The target, an aspartyl protease from the TACK group, has this sequence: MALRVRLRIRGSETSITTSALVNSGFEAEEPQLVIPIKLAEALSLTNLQASIEDLSVAGGGRVSGYRIEERISVELIMEDRKPVKAEAVATILPGEGEVIISDNLASNLGIVILDPHKGLWCLRDELNRRERTTVQSEKWI

The starting design, a 64-residue minibinder, has this one: NLEEELEEFLDELKEAKSDEEKNEIWSEFIYKTAPLTNGERLKLLVKSYDAVQERGLGSSASVR

Predicted complex (target, then binder):
């Protein structure tokens, strides 16, 4: 089962709101997100300065992509309160079709996973007070 | 030269038998772009992805 939240991602001239996978097992020392190539194109991130980066994947493999040198702004979108903002490293990966956030970024956004099978979560300041649900996945192909 | 690299990359993807092998092929291709300028690398990345999709060599699902 997967937990997805609604994330607004700020590109160079526009912002796009899409689903973001939270509980993928993507661990990083930084607040980081993986961006599909077609979404990066839509956000005009493909024109920015980038360096080559390797990421570890579940199961012990590695994948390569392009790390955007400038951090970008992201916002956790909720219908009943103001967005939660964070800055994150964006990495464009050719093999991914959806946005995936690192555990560090999920932590900076205040996400607490309550039930990963049922897709239940809350914000840290909502513990024992509010439950939120997963959103439908969006693929960028 | 770049067109030859792209065709070799596509041939390798066509023969790949697993997502792990595809990831390795993508990684090798990305590292071949290291001598290019930033604009050339990202432009080639989009062109290469479109070529992969055109040939039906891509994945329709996230690997994670």
């Amino acid at each position: 089962m997967a937990l997805r939240v609604r994330l607004r991602i700020r590109g160079s001239e526009t912002s796009i709101t899409t689903s973001a996978l939270v509980n993928s097992g993507f661990e990083a020392e930084e607040p980081q997100l993986v961006i599909p190539i077609k979404l990066a194109e839509a956000l005009s991130l493909t024109n920015l300065q980038a360096s080559i980066e390797d990421l570890s994947v579940a199961g012990g493999g590695r994948v390569s992509g392009y790390r955007i040198e400038e951090r970008i702004s992201v916002e956790l979108i909720m219908e009943d309160r103001k967005p939660v903002k964070a800055e994150a490293v964006a990495t464009i990966l050719p093999g991914e079709g959806e946005v995936i956030i690192s555990d560090n970024l999920a932590s900076n956004l205040g996400i607490v996973i309550l039930d990963p099978h049922k897709g239940l979560w809350c914000l840290r300041d909502e513990l024992n007070r509010r439950e939120r649900t997963t959103v439908q996945s969006e693929k960028w192909i | 030269n770049l067109e030859e690299e792209l065709e070799e990359f596509l041939d390798e993807l066509k023969e790949a038998k697993s997502d792990e092998e595809k990831n390795e092929i993508w990684s090798e291709f990305i590292y071949k772009t290291a001598p290019l300028t930033n604009g050339e690398r990202l432009k080639l990345l989009v062109k290469s992805y479109d070529a992969v999709q055109e040939r039906g060599l891509g994945s329709s699902a996230s690997v994670r």

The site spans several strands of the target and the helices and loops beside them. The binder's second helix lies across target Ile52, Asp54, Ser64, Tyr66 and Pro94. Its third helix meets target Ile37, Lys38, Thr46 and the stretch from Leu48 to Ala50, and its tail reaches target Glu96. Every structure and binding outcome here comes from computation, not experiment. Each step mutates the best design so far and is compared with it.

What does G58Q do in the binder's tail, where Gly58 has no steady contact with the target? Computed binding goes up, and the mutation is carried forward. Gln58 makes no steady contact in this model either, so the contacts do not explain the gain.

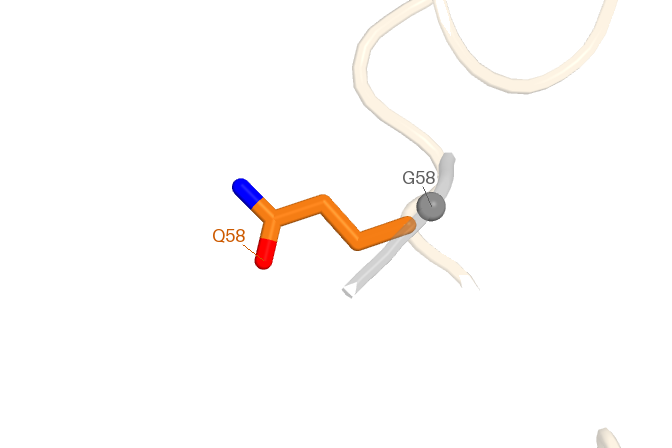
G58Q, with no target residue near enough to draw; close-ups show old side chains in gray, new ones in orange and target residues in blue. These views use one predicted model apiece and draw its polar contacts as dashes; the text counts only contacts that most of the models share.

How does I30V fare, given that the binder's Ile30 packs against target Ile52, Ser64, Tyr66 and Pro94? The variant is a far poorer predicted binder. Val30 gains a backbone hydrogen bond to target Tyr66 but no longer reaches Pro94. Isoleucine's extra carbon probably helps fill this largely nonpolar patch.

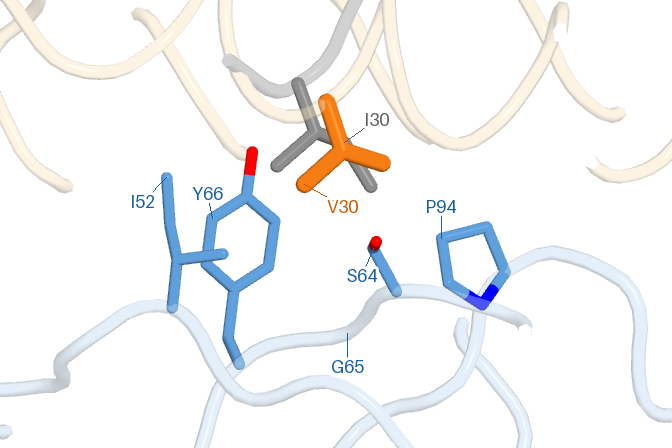
I30V beside target Ile52, Ser64, Tyr66 and Pro94.

What follows from N23W/L42T/V46Y/V63L? The binder's Asn23 rests on target Val63, Leu42 on target Thr46 and Tyr66, and Val63 on target Leu55, Glu96 and Ile100, while Val46 only grazes the target. The predicted effect is strongly negative. No reliable bound arrangement emerges, so no single mutation can be blamed.

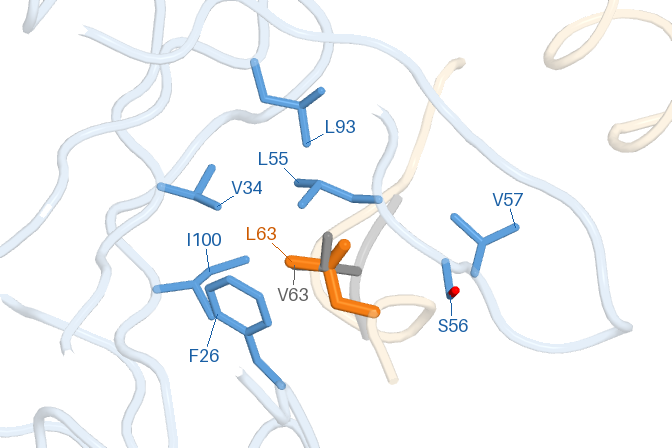
V63L near target Phe26, Leu55, Val57 and Ile100.

What happens with N38I, where the binder's Asn38 hydrogen-bonds to the backbone of target Leu48 and Ala50 and packs on Gln49? It is predicted to diminish binding sharply. Ile38 still lies against target Gln49, but a hydrocarbon side chain cannot make hydrogen bonds, and leaving that backbone without its partner is the likely cost.

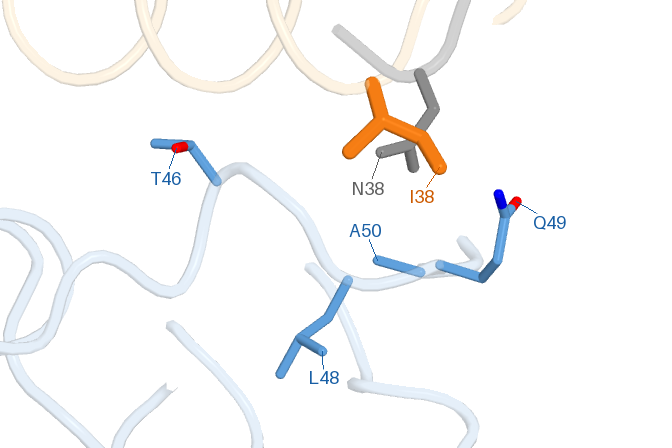
N38I beside target Thr46, Leu48, Gln49 and Ala50.

How does S27R affect a position where the binder's Ser27 hydrogen-bonds to target Ser64? It is computed to be unfavorable. Arg27 keeps that bond, forms a salt bridge with target Asp54 and packs against target Arg62 and Ser64. These added contacts do not explain the loss, though confining a long, positive side chain beside another arginine may carry a cost.

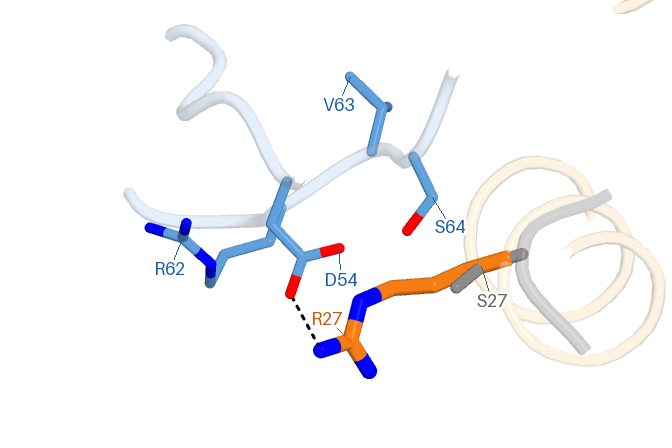
S27R among target Asp54, Arg62, Val63 and Ser64.

What about N23Q/N38E/L45Q/A61V? The binder's Asn23 touches target Val63, Asn38 bonds to the target backbone, Leu45 packs on target Ile37 and Tyr66, and Ala61 brushes target Gly95 and Glu96. Computed binding goes down steeply. Gln23 keeps its contact and Val61 has no steady one. Glu38 loses the backbone bonds, and Gln45, though it hydrogen-bonds to target Tyr66, puts a polar group against target Ile37 and Pro94. Either of those two changes could be costly, but this step cannot separate them.

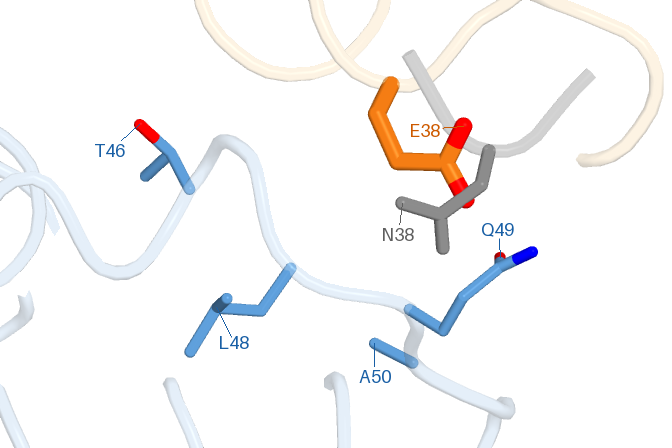
N38E beside target Thr46, Leu48, Gln49 and Ala50.

Where does L42M lead, with the binder's Leu42 packed against target Thr46 and Tyr66? The variant is a better predicted binder and becomes the best design so far. Met42 keeps the same partners, while binder Val46 now packs on target Glu41 and binder Val63 on target Phe26. The flexible, unbranched methionine may let the helix settle more closely.

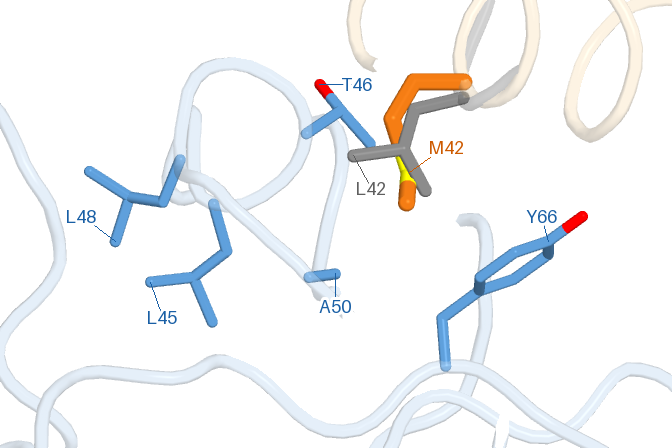
L42M near target Leu45, Thr46, Leu48 and Tyr66.

What is the effect of E24Q/V46E/Y49W/Q53E? The binder's Val46 packs on target Glu41, and Tyr49 on target Ile37 and Lys38; Glu24 and Gln53 just skim target Arg62 and Ile141, respectively. The set is computed to be highly unfavorable, and the model cannot place the binder with confidence. Repulsion between the new Glu46 and target Glu41 is one possible cause.

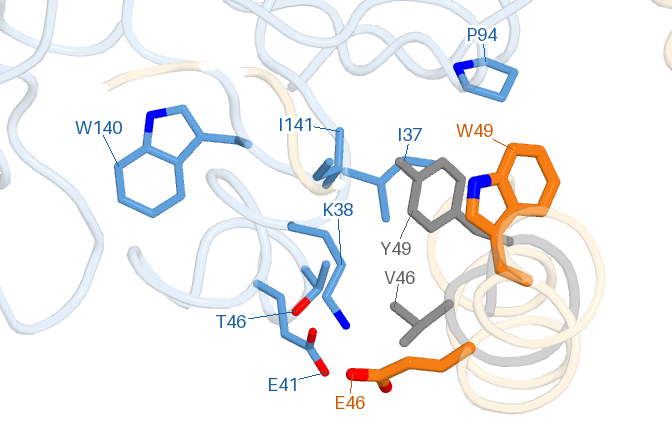
Y49W and V46E, laid onto the earlier design's pose, near target Ile37, Lys38 and Glu41.

What does S62F bring, when the binder's Ser62 makes only a backbone hydrogen bond to target Ala58 in the current model? Computed binding is about the same, and Ser62 stays. Phe62 nestles among target residues including Phe26, Val34, Val57, Leu93 and Ile100, but binder Asn38 loses its hold on target Gln49 and Ala50. The gain and the loss may cancel.

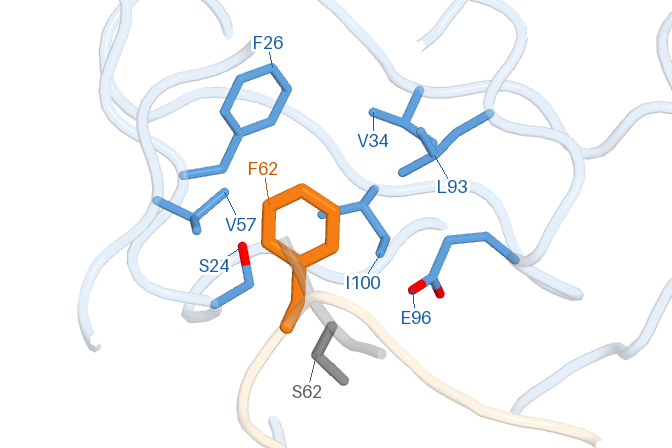
S62F among target Phe26, Val34, Val57, Leu93 and Ile100.

How does N23L/E24D/I30S/R41N turn out? The binder's Asn23 touches target Val63, Glu24 grazes target Arg62, Ile30 fills the patch from target Ile52 to Pro94, and Arg41 bonds to the backbone of target Ala50 and lies on Tyr66. The predicted effect is severely negative, with no dependable docked structure. Shortening both residues beside target Tyr66 is a plausible cause, consistent with I30V, but neither change is isolated here.

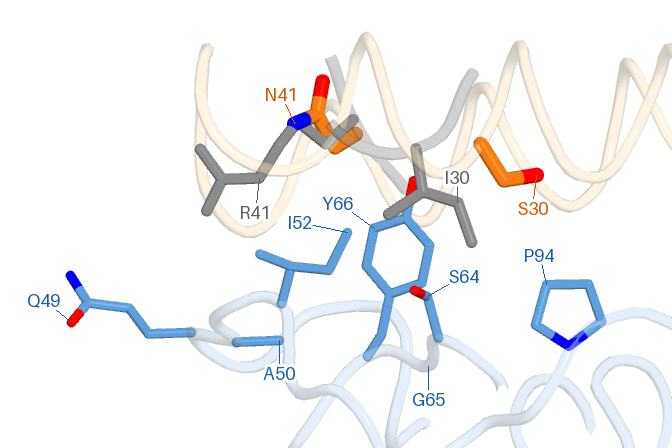
I30S and R41N near target Ala50, Ile52, Tyr66 and Pro94.

What comes of E20A/Y31H/L45F/A61S? The binder's Tyr31 packs on target Ile52 and Asp54 and hydrogen-bonds to the latter, and Leu45 touches target Ile37 and Tyr66. Glu20 has no steady contact, and Ala61 only faint ones. The set is predicted to boost binding, and all four mutations are kept.

His31 preserves the tyrosine's contacts, while Ala20 and Ser61 add little directly. Phe45 extends to target Ile92 and Pro94, and binder Arg64 gains salt bridges with target Glu96 and Glu98. Fuller nonpolar packing by the ring may contribute, but the credit belongs to the group.

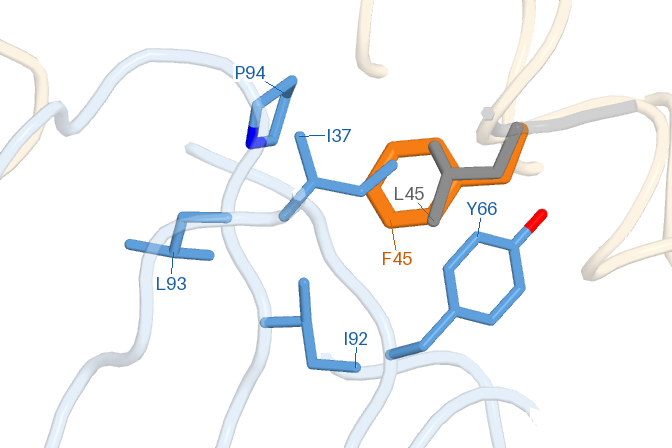
L45F among target Ile37, Tyr66, Ile92 and Pro94.

What does F45K/D50E/S61R/R64Q do? The binder's Phe45 occupies that nonpolar patch, Asp50 pairs with target Lys38, Ser61 brushes target Gly95 and Glu96, and Arg64 pairs with target Glu96 and Glu98. The variant is a much poorer predicted binder, and its placement is uncertain. Lysine would bring charge into a greasy patch and glutamine cannot form salt bridges, so either may contribute.

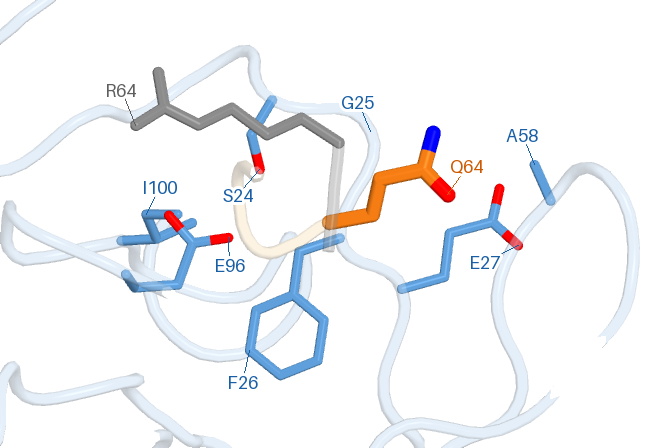
R64Q, laid onto the earlier design's pose, near target Ser24, Glu96 and Ile100.

What does N23Q do alone, with the binder's Asn23 resting on target Val63? The predicted effect is neutral, and it is not adopted. Gln23 only grazes target Val57, Arg62 and Val63, which suggests that the original contact contributes little.

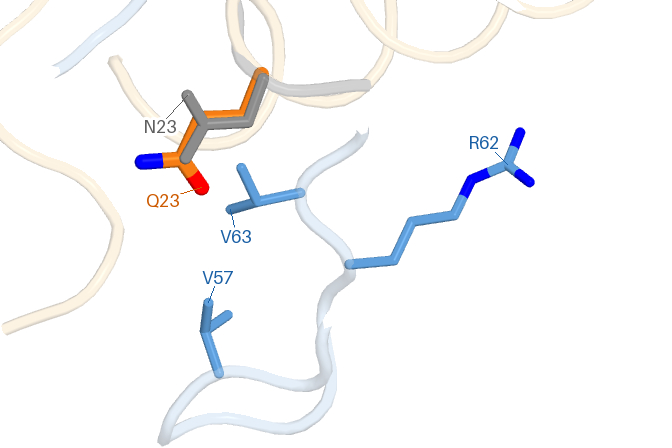
N23Q near target Val57, Arg62 and Val63.

How does S27G/F45Y/V46A/S61A compare? The binder's Ser27 now hydrogen-bonds to target Arg62 and Ser64, Phe45 reaches target Ile92, Val46 packs on target Ile37 and Glu41, and Ser61 makes little contact. Computed binding goes down a long way. Gly27 loses the hydrogen bonds, Tyr45 no longer packs on target Ile92, and Ala46 and Ala61 hardly meet the target. Weakened contacts along both helices probably add up.

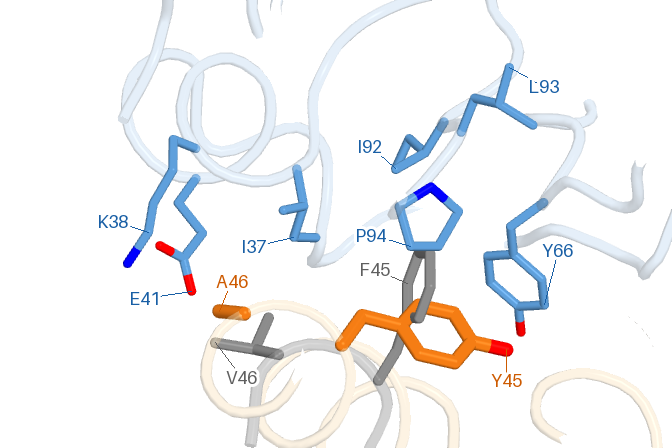
F45Y and V46A near target Ile37, Glu41, Tyr66 and Ile92.

What happens with E24H, where the binder's Glu24 now forms a salt bridge with target Arg62? Computed binding is essentially unchanged, and Glu24 remains. His24 has no steady contact, so the bridge seems dispensable, as charge pairs at an interface's edge often are.

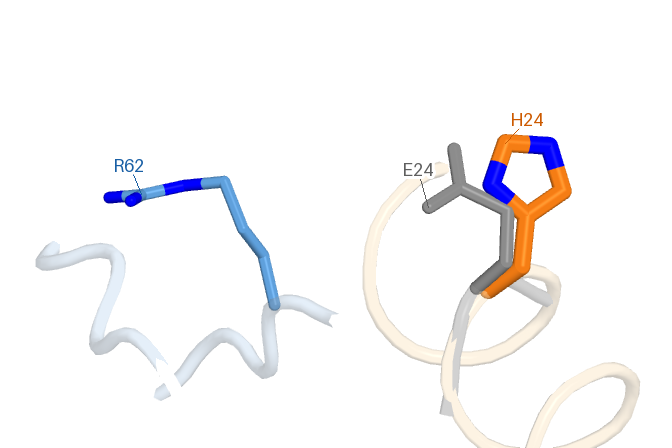
E24H beside target Arg62.

And E28D, where the binder's Glu28 just brushes the same target Arg62? The variant is a comparable predicted binder and is not kept. Asp28 forms a salt bridge with that arginine, while binder Val63 loses its packing on target Ile100. Again, pairing with target Arg62 appears to matter little.

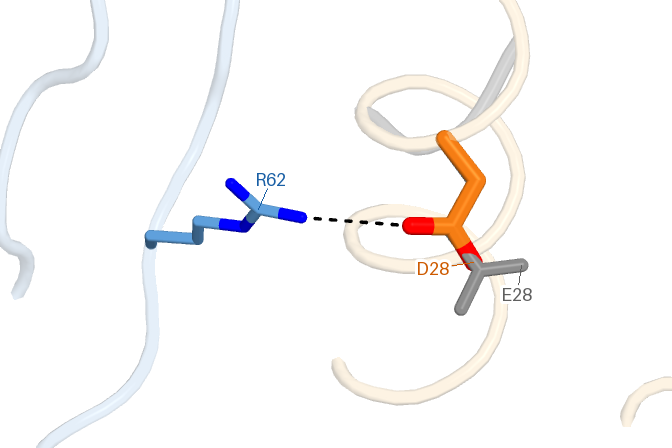
E28D beside target Arg62.

What results from N23Q/W26F/N38E/F45L? The binder's Asn23 touches target Val63, Trp26 packs on target Pro94, Asn38 bonds to the backbone of target Leu48 and Ala50, and Phe45 reaches target Ile92. The combination is predicted to diminish binding greatly. Phe26 still touches target Pro94, but Glu38 loses the bond to target Leu48 and Leu45 falls short of target Ile92. Since N23Q alone is neutral, the cause probably lies among the other three.

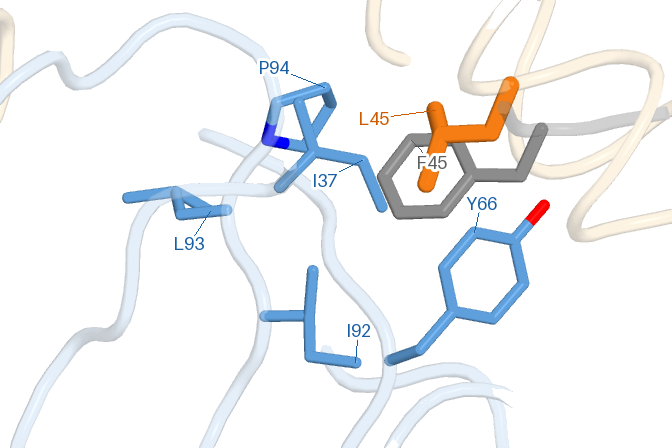
F45L among target Ile37, Tyr66, Ile92 and Pro94.

What about H31Y/S48A/S61A/S62M? The binder's His31 meets target Ile52 and Asp54, and Ser62 now hydrogen-bonds to target Glu96; Ser48 and Ser61 make little or no contact. The predicted effect is negative. Tyr31 keeps the hydrogen bond to target Asp54, Ala61 touches target Leu93, and Met62 enters the pocket that Phe62 occupied. However, binder Ile30 and Thr33 lose their contacts with target Tyr66, which may outweigh the new packing.

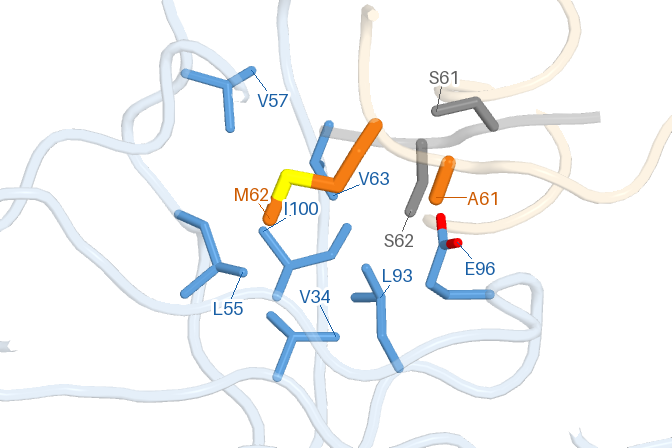
S62M and S61A near target Val34, Val57, Leu93 and Ile100.

What does S62A do, given that the binder's Ser62 bonds to target Glu96 and packs on target Val63 and Gly95? Computed binding holds about level, and the serine is retained. Ala62 only skims target Val57 and Glu96, so the serine's contacts appear not to be essential.

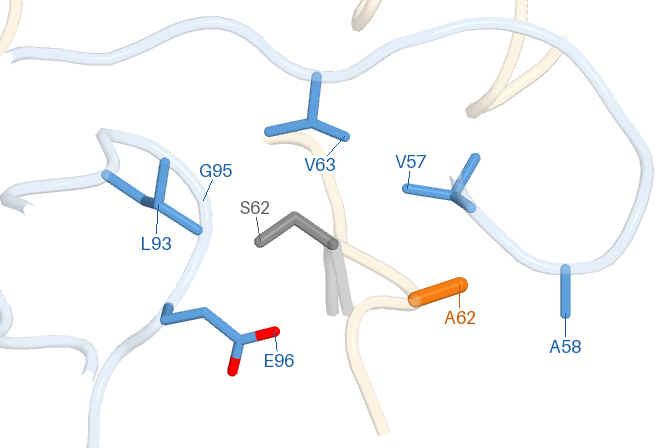
S62A near target Val57, Val63, Gly95 and Glu96.

The best design overall carries G58Q, L42M and E20A/Y31H/L45F/A61S. It is a far better predicted binder than the start, with a confidently modelled interface in which its Gln58 hydrogen-bonds to the backbone of target Pro94.

Its sequence is: NLEEELEEFLDELKEAKSDAEKNEIWSEFIHKTAPLTNGERMKLFVKSYDAVQERGLQSSSSVR

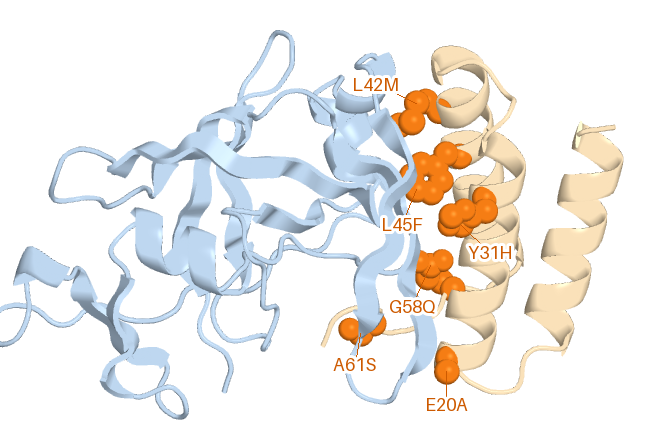
The final complex, with the target in pale blue, the binder in pale orange and side chains that differ from the start as orange spheres.

For this target, the predictions favor close nonpolar packing around its Tyr66 and Pro94, flanked by well-placed hydrogen bonds. In the binder, the clearest preferences are isoleucine at 30, methionine over leucine at 42, asparagine at 38 to bond with the target backbone, and serine over arginine at 27. Phenylalanine at 45, valine at 46, histidine at 31 and arginine at 41 belong to the favored design, but are changed only in groups. The same caution applies to binder Asp50 and Arg64, which complement the target's charges at Lys38 and at Glu96 and Glu98. Glutamine is favored over glycine at 58 for less clear reasons.

The predictions argue against shrinking binder position 30 or making 38 nonpolar and, less directly, against polar or charged residues at 45 and acids at 38 or 46. Binder positions 23, 24, 28 and 62 tolerate the single mutations tried, and neither an extra salt bridge to target Arg62 nor filling the pocket beside the tail raises computed binding.